Minibinder designs against Wolbachia FabZ

The target is FabZ, the 3-hydroxyacyl-[acyl-carrier-protein] dehydratase of Wolbachia pipientis subsp. Culex pipiens.

Target sequence: MQCNINDIIKILPHSYPFLLVDRVIECDPGMSIKAIKNVTFNEQFFIGHFPGHPIMPGVLIIESLAQASAICVLGKKTVENKVVYFMSIENAKFRKPVTPGDTLILQSNFEGLRLGVYKFKCVASVGKEEVAGATILAKLQDK

Starting binder, 70 residues: SSPMFDRLIMVAVLILNAKVRKDEIDLTPEELAFLLGVPVEAVELGLKLLREGYSREETIERVIEYFRNN

The target site spans helical residues such as G58, V59, L60, I62 and E63, strand residues F86, M87, I89 and E90, and loop residues including F18, F50, A92 and F94. All structures and binding outcomes here are computed predictions, not measurements.

Mutations are always in the binder, and the residues they contact belong to the target. Each design is made from and compared with the current lead, initially the starting binder.

1. Q: L14 rests on target I89, and I15 on I89 and A92. What is the expected effect of L14→D + I15→Y? A: Binding is expected to diminish, and no reliable pose emerges. A charge or a bulky ring may suit this nonpolar patch poorly.

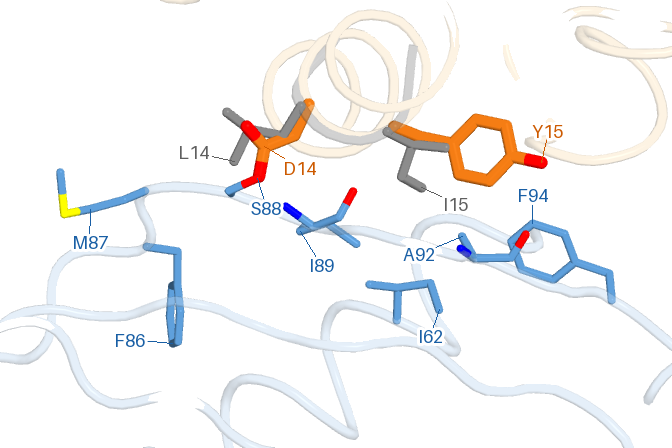
L14→D + I15→Y overlaid on the earlier pose near target I89 and A92, with old side chains gray, new ones orange and target residues blue. Throughout, dashed lines are the polar contacts of just the one model drawn; the text counts only contacts that most of the models share.

2. Q: In helix 1, L14 touches target I89 and A18 touches E90. Does L14→M + A18→S cost any binding? A: No, predicted binding holds, and the lead stays. M14 adds target F86, M87 and S88, while S18 keeps E90. The wider contact brings no evident gain.

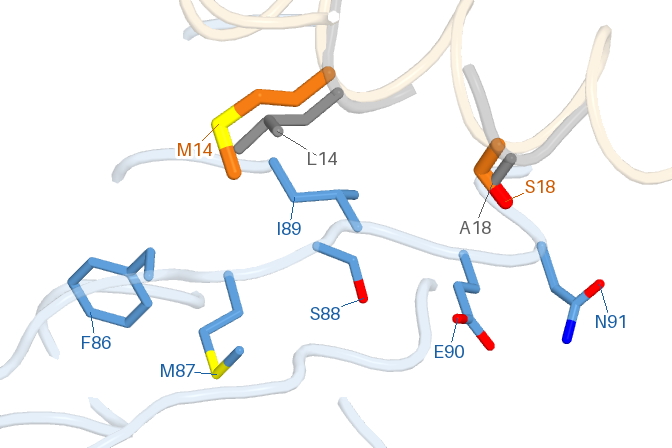
L14→M + A18→S beside target F86 through N91.

3. Q: R7 forms a salt bridge with target E63, and L14 meets I89. Is the binder improved by R7→K + L14→V? A: It appears not; predicted binding worsens greatly, with no dependable pose. Lysine keeps the charge but may lack arginine's reach, and valine is shorter than leucine and less favorable in helices.

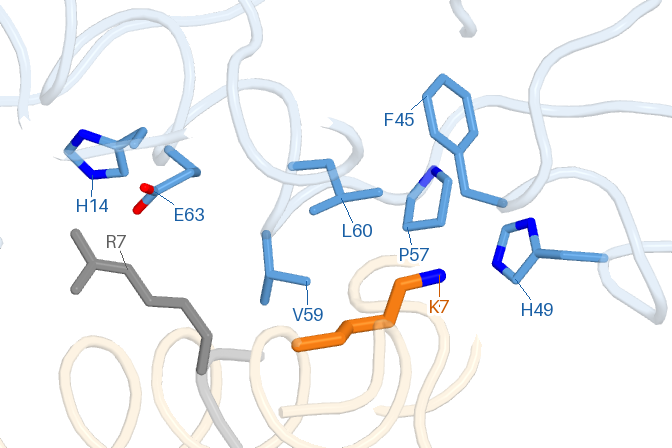
R7→K overlaid on the earlier pose near target V59, L60 and E63.

4. Q: I15 contacts target I89 and A92, while F34 in helix 2 lies against F50. How should I15→M + F34→W affect binding? A: It is expected to weaken. M15 adds target V59, I62 and F94, and W34 retains F50, so the contacts do not explain the decline.

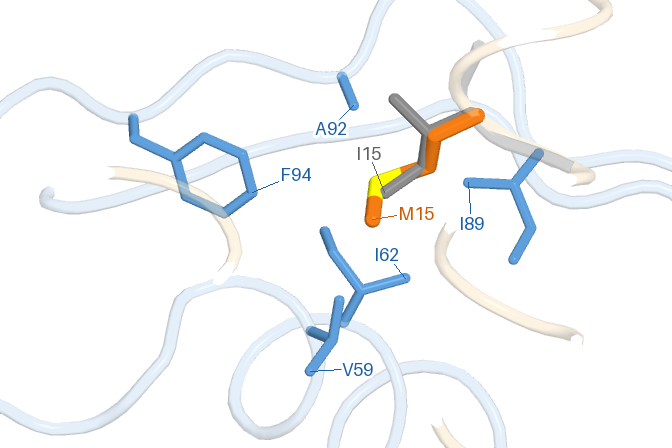
I15→M among target V59, I62, I89, A92 and F94.

5. Q: Loop residue G37 grazes target H49, P57 and G58, and E57 brushes Y85. Does G37→T + E57→F cost any binding? A: Yes, predicted binding falls. T37 packs against target H49, F50 and P57 and hydrogen-bonds to the G58 backbone, while F57 meets Y85 and M87. However, binder K19 and L35 lose hydrogen bonds and F34 leaves target F50, which may outweigh the gains.

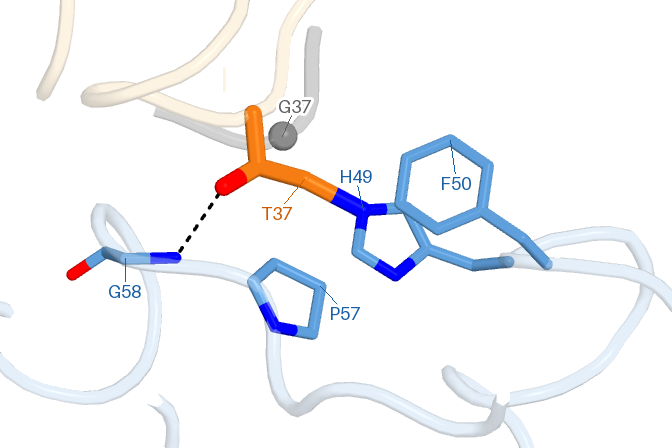
G37→T beside target H49, F50, P57 and G58.

6. Q: K19 hydrogen-bonds to the target A92 backbone. L36 makes backbone hydrogen bonds with target G58 and V59 and packs against V59 and F94. Is the binder improved by K19→V + L36→N? A: It appears not; modelled binding is far worse and the pose uncertain. Polar asparagine probably suits that greasy surface poorly, and valine cannot make lysine's side-chain bond.

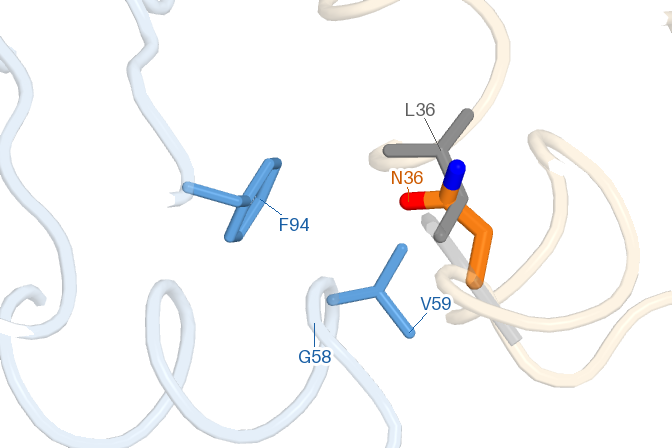
L36→N with target G58, V59 and F94.

7. Q: M4 touches target F18, and L36 sits against V59 and F94. What is the expected effect of M4→Y + L36→F? A: Essentially none is expected. Y4 adds target L60, and F36 preserves leucine's packing and backbone bonds, suggesting room for a nonpolar ring.

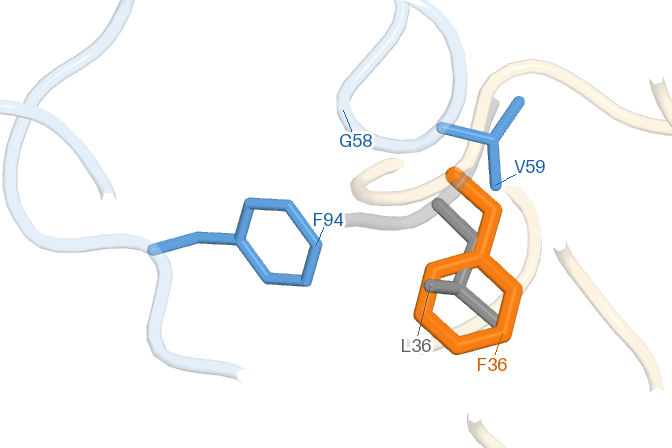
L36→F with target G58, V59 and F94.

8. Q: L14 leans on target I89, and L36 on V59 and F94. Does L14→W + L36→I cost any binding? A: Yes, a loss is predicted, without a trustworthy pose. Isoleucine branches close to the backbone and may fit poorly, though tryptophan's bulk could also be responsible.

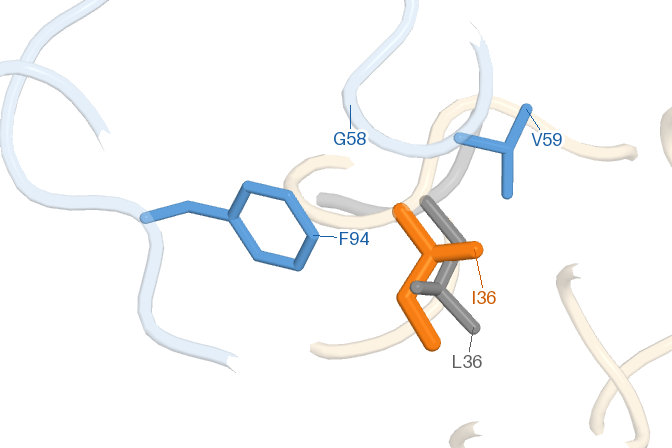
L36→I beside target G58, V59 and F94.

9. Q: K22 hydrogen-bonds to target N91, and L36 covers V59 and F94. Is the binder improved by K22→L + L36→H? A: It appears not; computed binding drops sharply, and placement is unreliable. Leucine cannot supply that hydrogen bond, and histidine may be too polar where phenylalanine is tolerated.

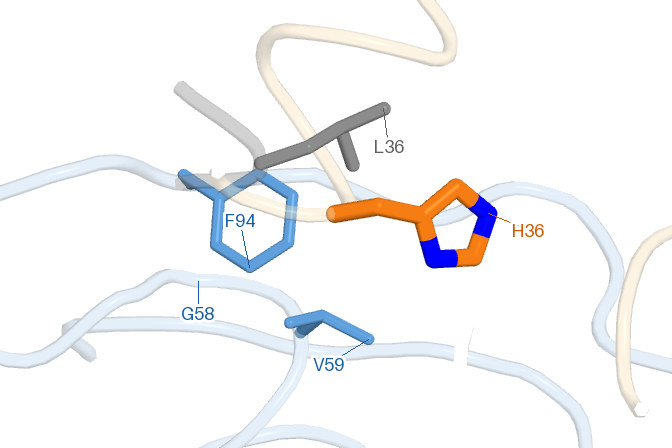
L36→H near target G58, V59 and F94.

10. Q: L14 contacts target I89, and R56 in helix 4 hydrogen-bonds to the M87 backbone. What should L14→M + R56→Q do to binding? A: It is expected to enhance binding, and this design becomes the current lead. Both contacts persist, leaving the gain unexplained. The neutral result with M14 in design 2 points toward Q56, but neither mutation is tested alone.

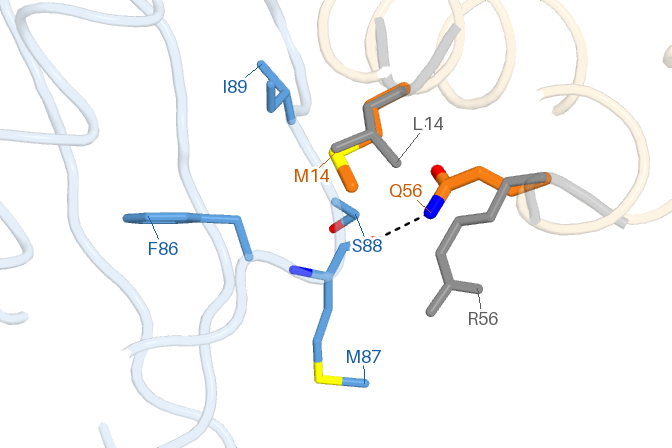
L14→M + R56→Q with target F86, M87, S88 and I89.

11. Q: M4 rests on target F18, and Q56 bonds to the M87 backbone. Does M4→Y + Q56→R cost any binding? A: Yes, modelled binding declines. Y4 adds target F45 and R56 keeps the bond, but binder R7, V11 and V38 lose packing against target E63, I89 and V59, respectively. Since design 7 tolerates Y4, glutamine may be preferable at position 56.

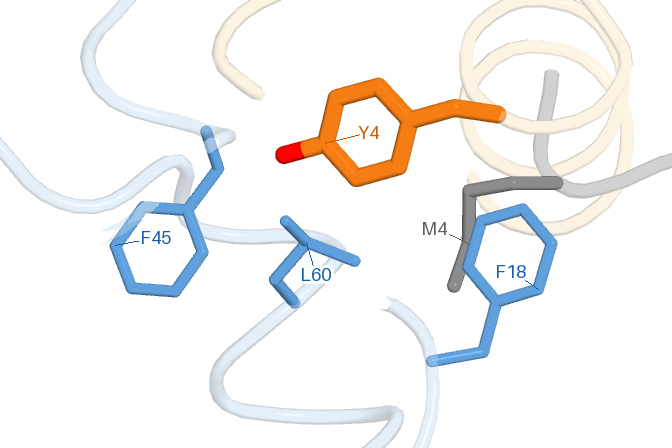
M4→Y near target F18, F45 and L60.

12. Q: I15 meets target I89 and A92, and L36 meets V59 and F94. Is the binder improved by I15→F + L36→A? A: It appears not; predicted binding is much weaker, with no credible pose. Phenylalanine may crowd one spot while alanine leaves a hollow at the other.

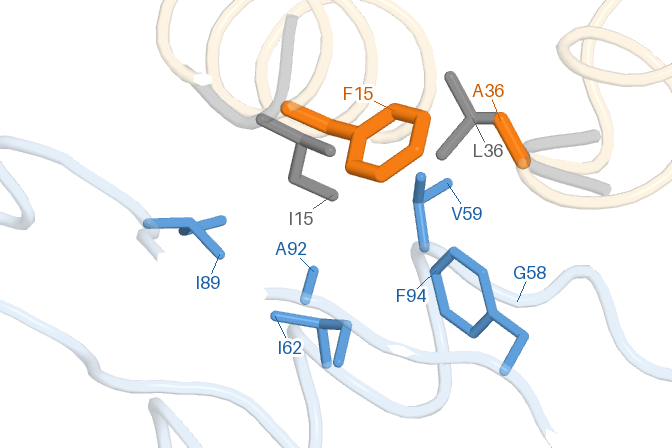
I15→F + L36→A among target G58, V59, I62, I89, A92 and F94.

13. Q: M14 touches target I89, and R21 forms a salt bridge with E90. What is the expected effect of M14→W + R21→K? A: Binding is expected to diminish. W14 spreads across target F86 through I89 and bonds to the M87 backbone, and binder I15 gains contacts. Yet K21 has no lasting partner, and binder R7, V11 and V38 lose packing. The missing salt bridge or a shift around tryptophan could account for the decline.

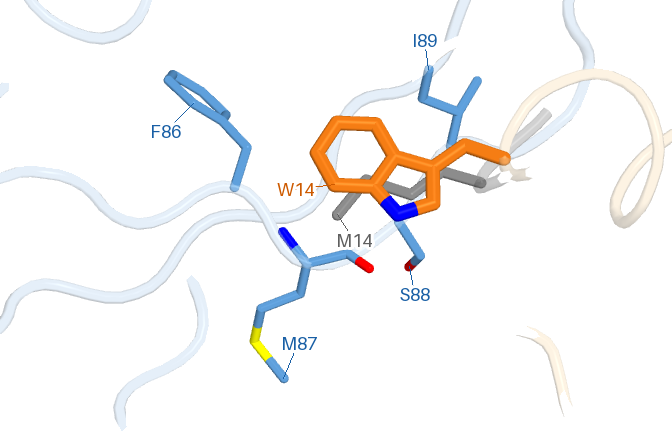
M14→W beside target F86, M87, S88 and I89.

14. Q: R7 pairs with target E63, and L35 shares a backbone hydrogen bond with G58. Does R7→N + L35→S cost any binding? A: No cost is predicted. N7 hydrogen-bonds to target E63 and touches F18, while S35 keeps the backbone bond. A neutral hydrogen-bond donor can apparently stand in for the salt bridge here.

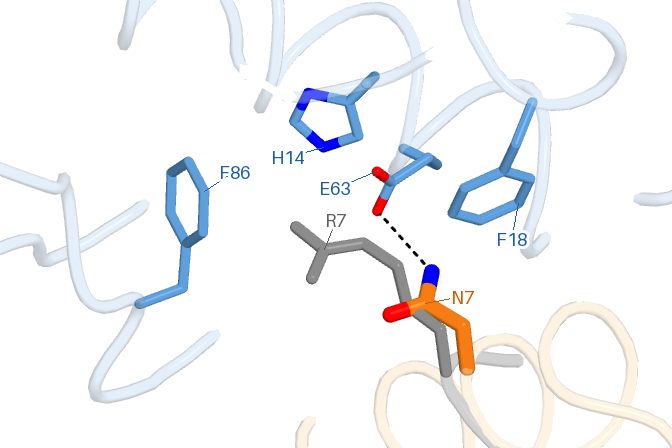
R7→N with target H14, F18, E63 and F86.

15. Q: I15 lies against target I89 and A92, and F34 against F50 and I55. Is the binder improved by I15→R + F34→M? A: It appears not; computed binding is far poorer and the pose unresolved. Burying arginine's charge is probably costly, and losing the aromatic ring may contribute.

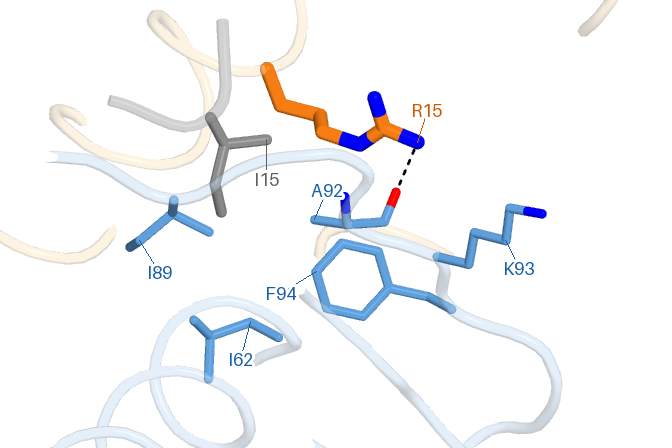
I15→R near target I62, I89, A92, K93 and F94.

16. Q: L36 nestles against target V59 and F94, while E57 only skims Y85. How should L36→F + E57→L affect binding? A: Little change is expected. F36 keeps leucine's contacts, and L57 finds no stable partner. Extra packing by binder M4 and M14 may offset losses at V11 and V38.

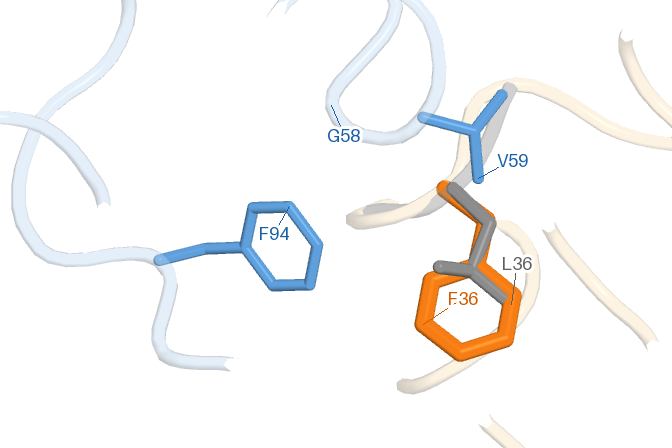
L36→F beside target G58, V59 and F94.

17. Q: V11 in helix 1 contacts target V59, I62 and I89, while loop residue L27 makes no consistent contact. Does V11→I + L27→D cost any binding? A: No, it gains predicted binding and becomes the current lead. I11 keeps those neighbors and adds target E63, plausibly filling the space better. D27 remains unengaged, though an indirect contribution is possible.

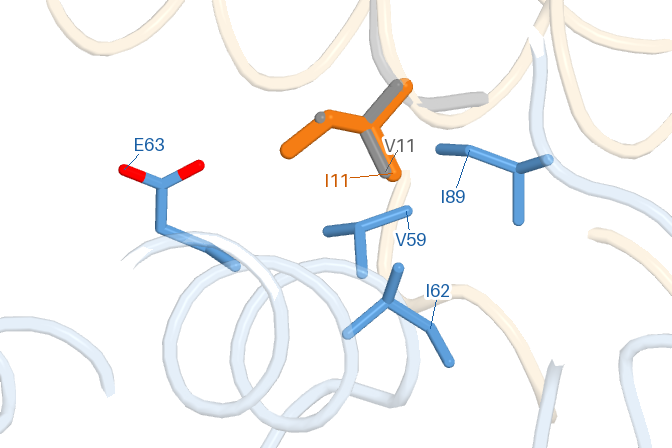
V11→I among target V59, I62, E63 and I89.

18. Q: L8 in helix 1 touches target V59 and L60, and L35 touches F94 while bonding to the G58 backbone. Is the binder improved by L8→M + L35→Q? A: It appears so in the prediction, and both mutations enter the current lead. M8 additionally reaches target P57, while Q35 gives up F94 but keeps the backbone bond. Methionine's flexible reach may help, although the two effects cannot be separated.

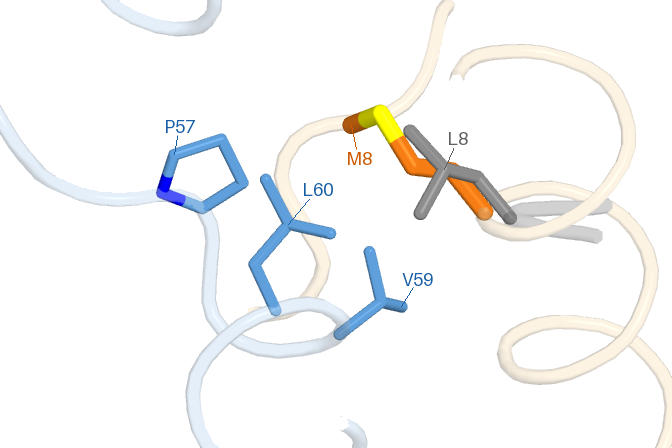
L8→M with target P57, V59 and L60.

19. Q: L36 packs against target V59 and F94, and Q56 bonds to the M87 backbone. What is the expected effect of L36→F + Q56→G? A: Binding is expected to stay about level, so the lead stands. F36 preserves leucine's contacts, while G56 loses the bond. New packing of binder I15 against target F94, and a hydrogen bond from binder E57 to target Y85, may compensate.

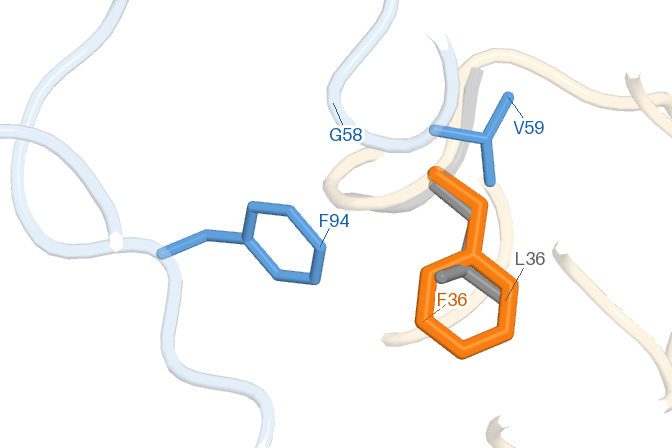
L36→F near target G58, V59 and F94.

The best overall is design 18, predicted to bind far better than the start, with a confidently modelled interface. It carries L8→M + V11→I + L14→M + L27→D + L35→Q + R56→Q.

Final sequence: SSPMFDRMIMIAVMILNAKVRKDEIDDTPEELAFQLGVPVEAVELGLKLLREGYSQEETIERVIEYFRNN

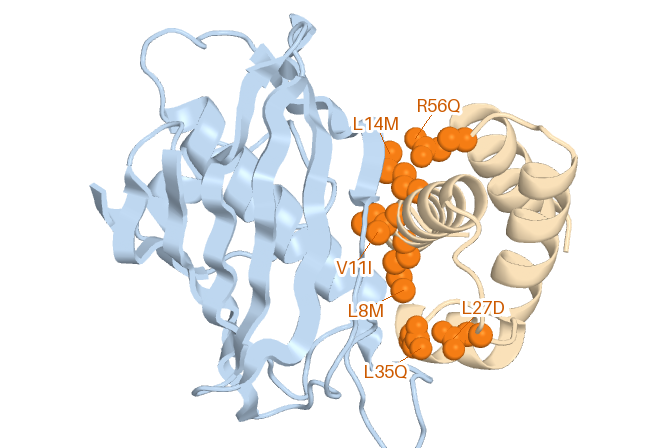
The final complex, with the target pale blue, the binder pale orange and side chains that differ from the start as orange spheres.

The predictions favor a binder whose helix 1 presents medium-sized nonpolar side chains: M8 and I11 around target V59, and M14 and I15 around target I89. Polar contacts flank this face, with binder R7 meeting target E63, and binder R21 and K22 meeting target E90.

In helix 2, binder F34 covers target F50 and I55, while positions 35 and 36 pair their backbones with the target's G58 and V59 segment. Position 35 accepts polar serine or glutamine, whereas position 36 favors leucine or phenylalanine against target V59 and F94. At binder position 56, glutamine seems preferable to arginine, although its hydrogen bond appears replaceable.

Because mutations come in pairs, the cautions are inferences. The predictions disfavor designs with small, polar or beta-branched residues at 36, any tested replacement of I15, aspartate, valine or tryptophan at 14, or lysine at 7 or 21. They also argue against adding contacts at the expense of existing packing and hydrogen bonds.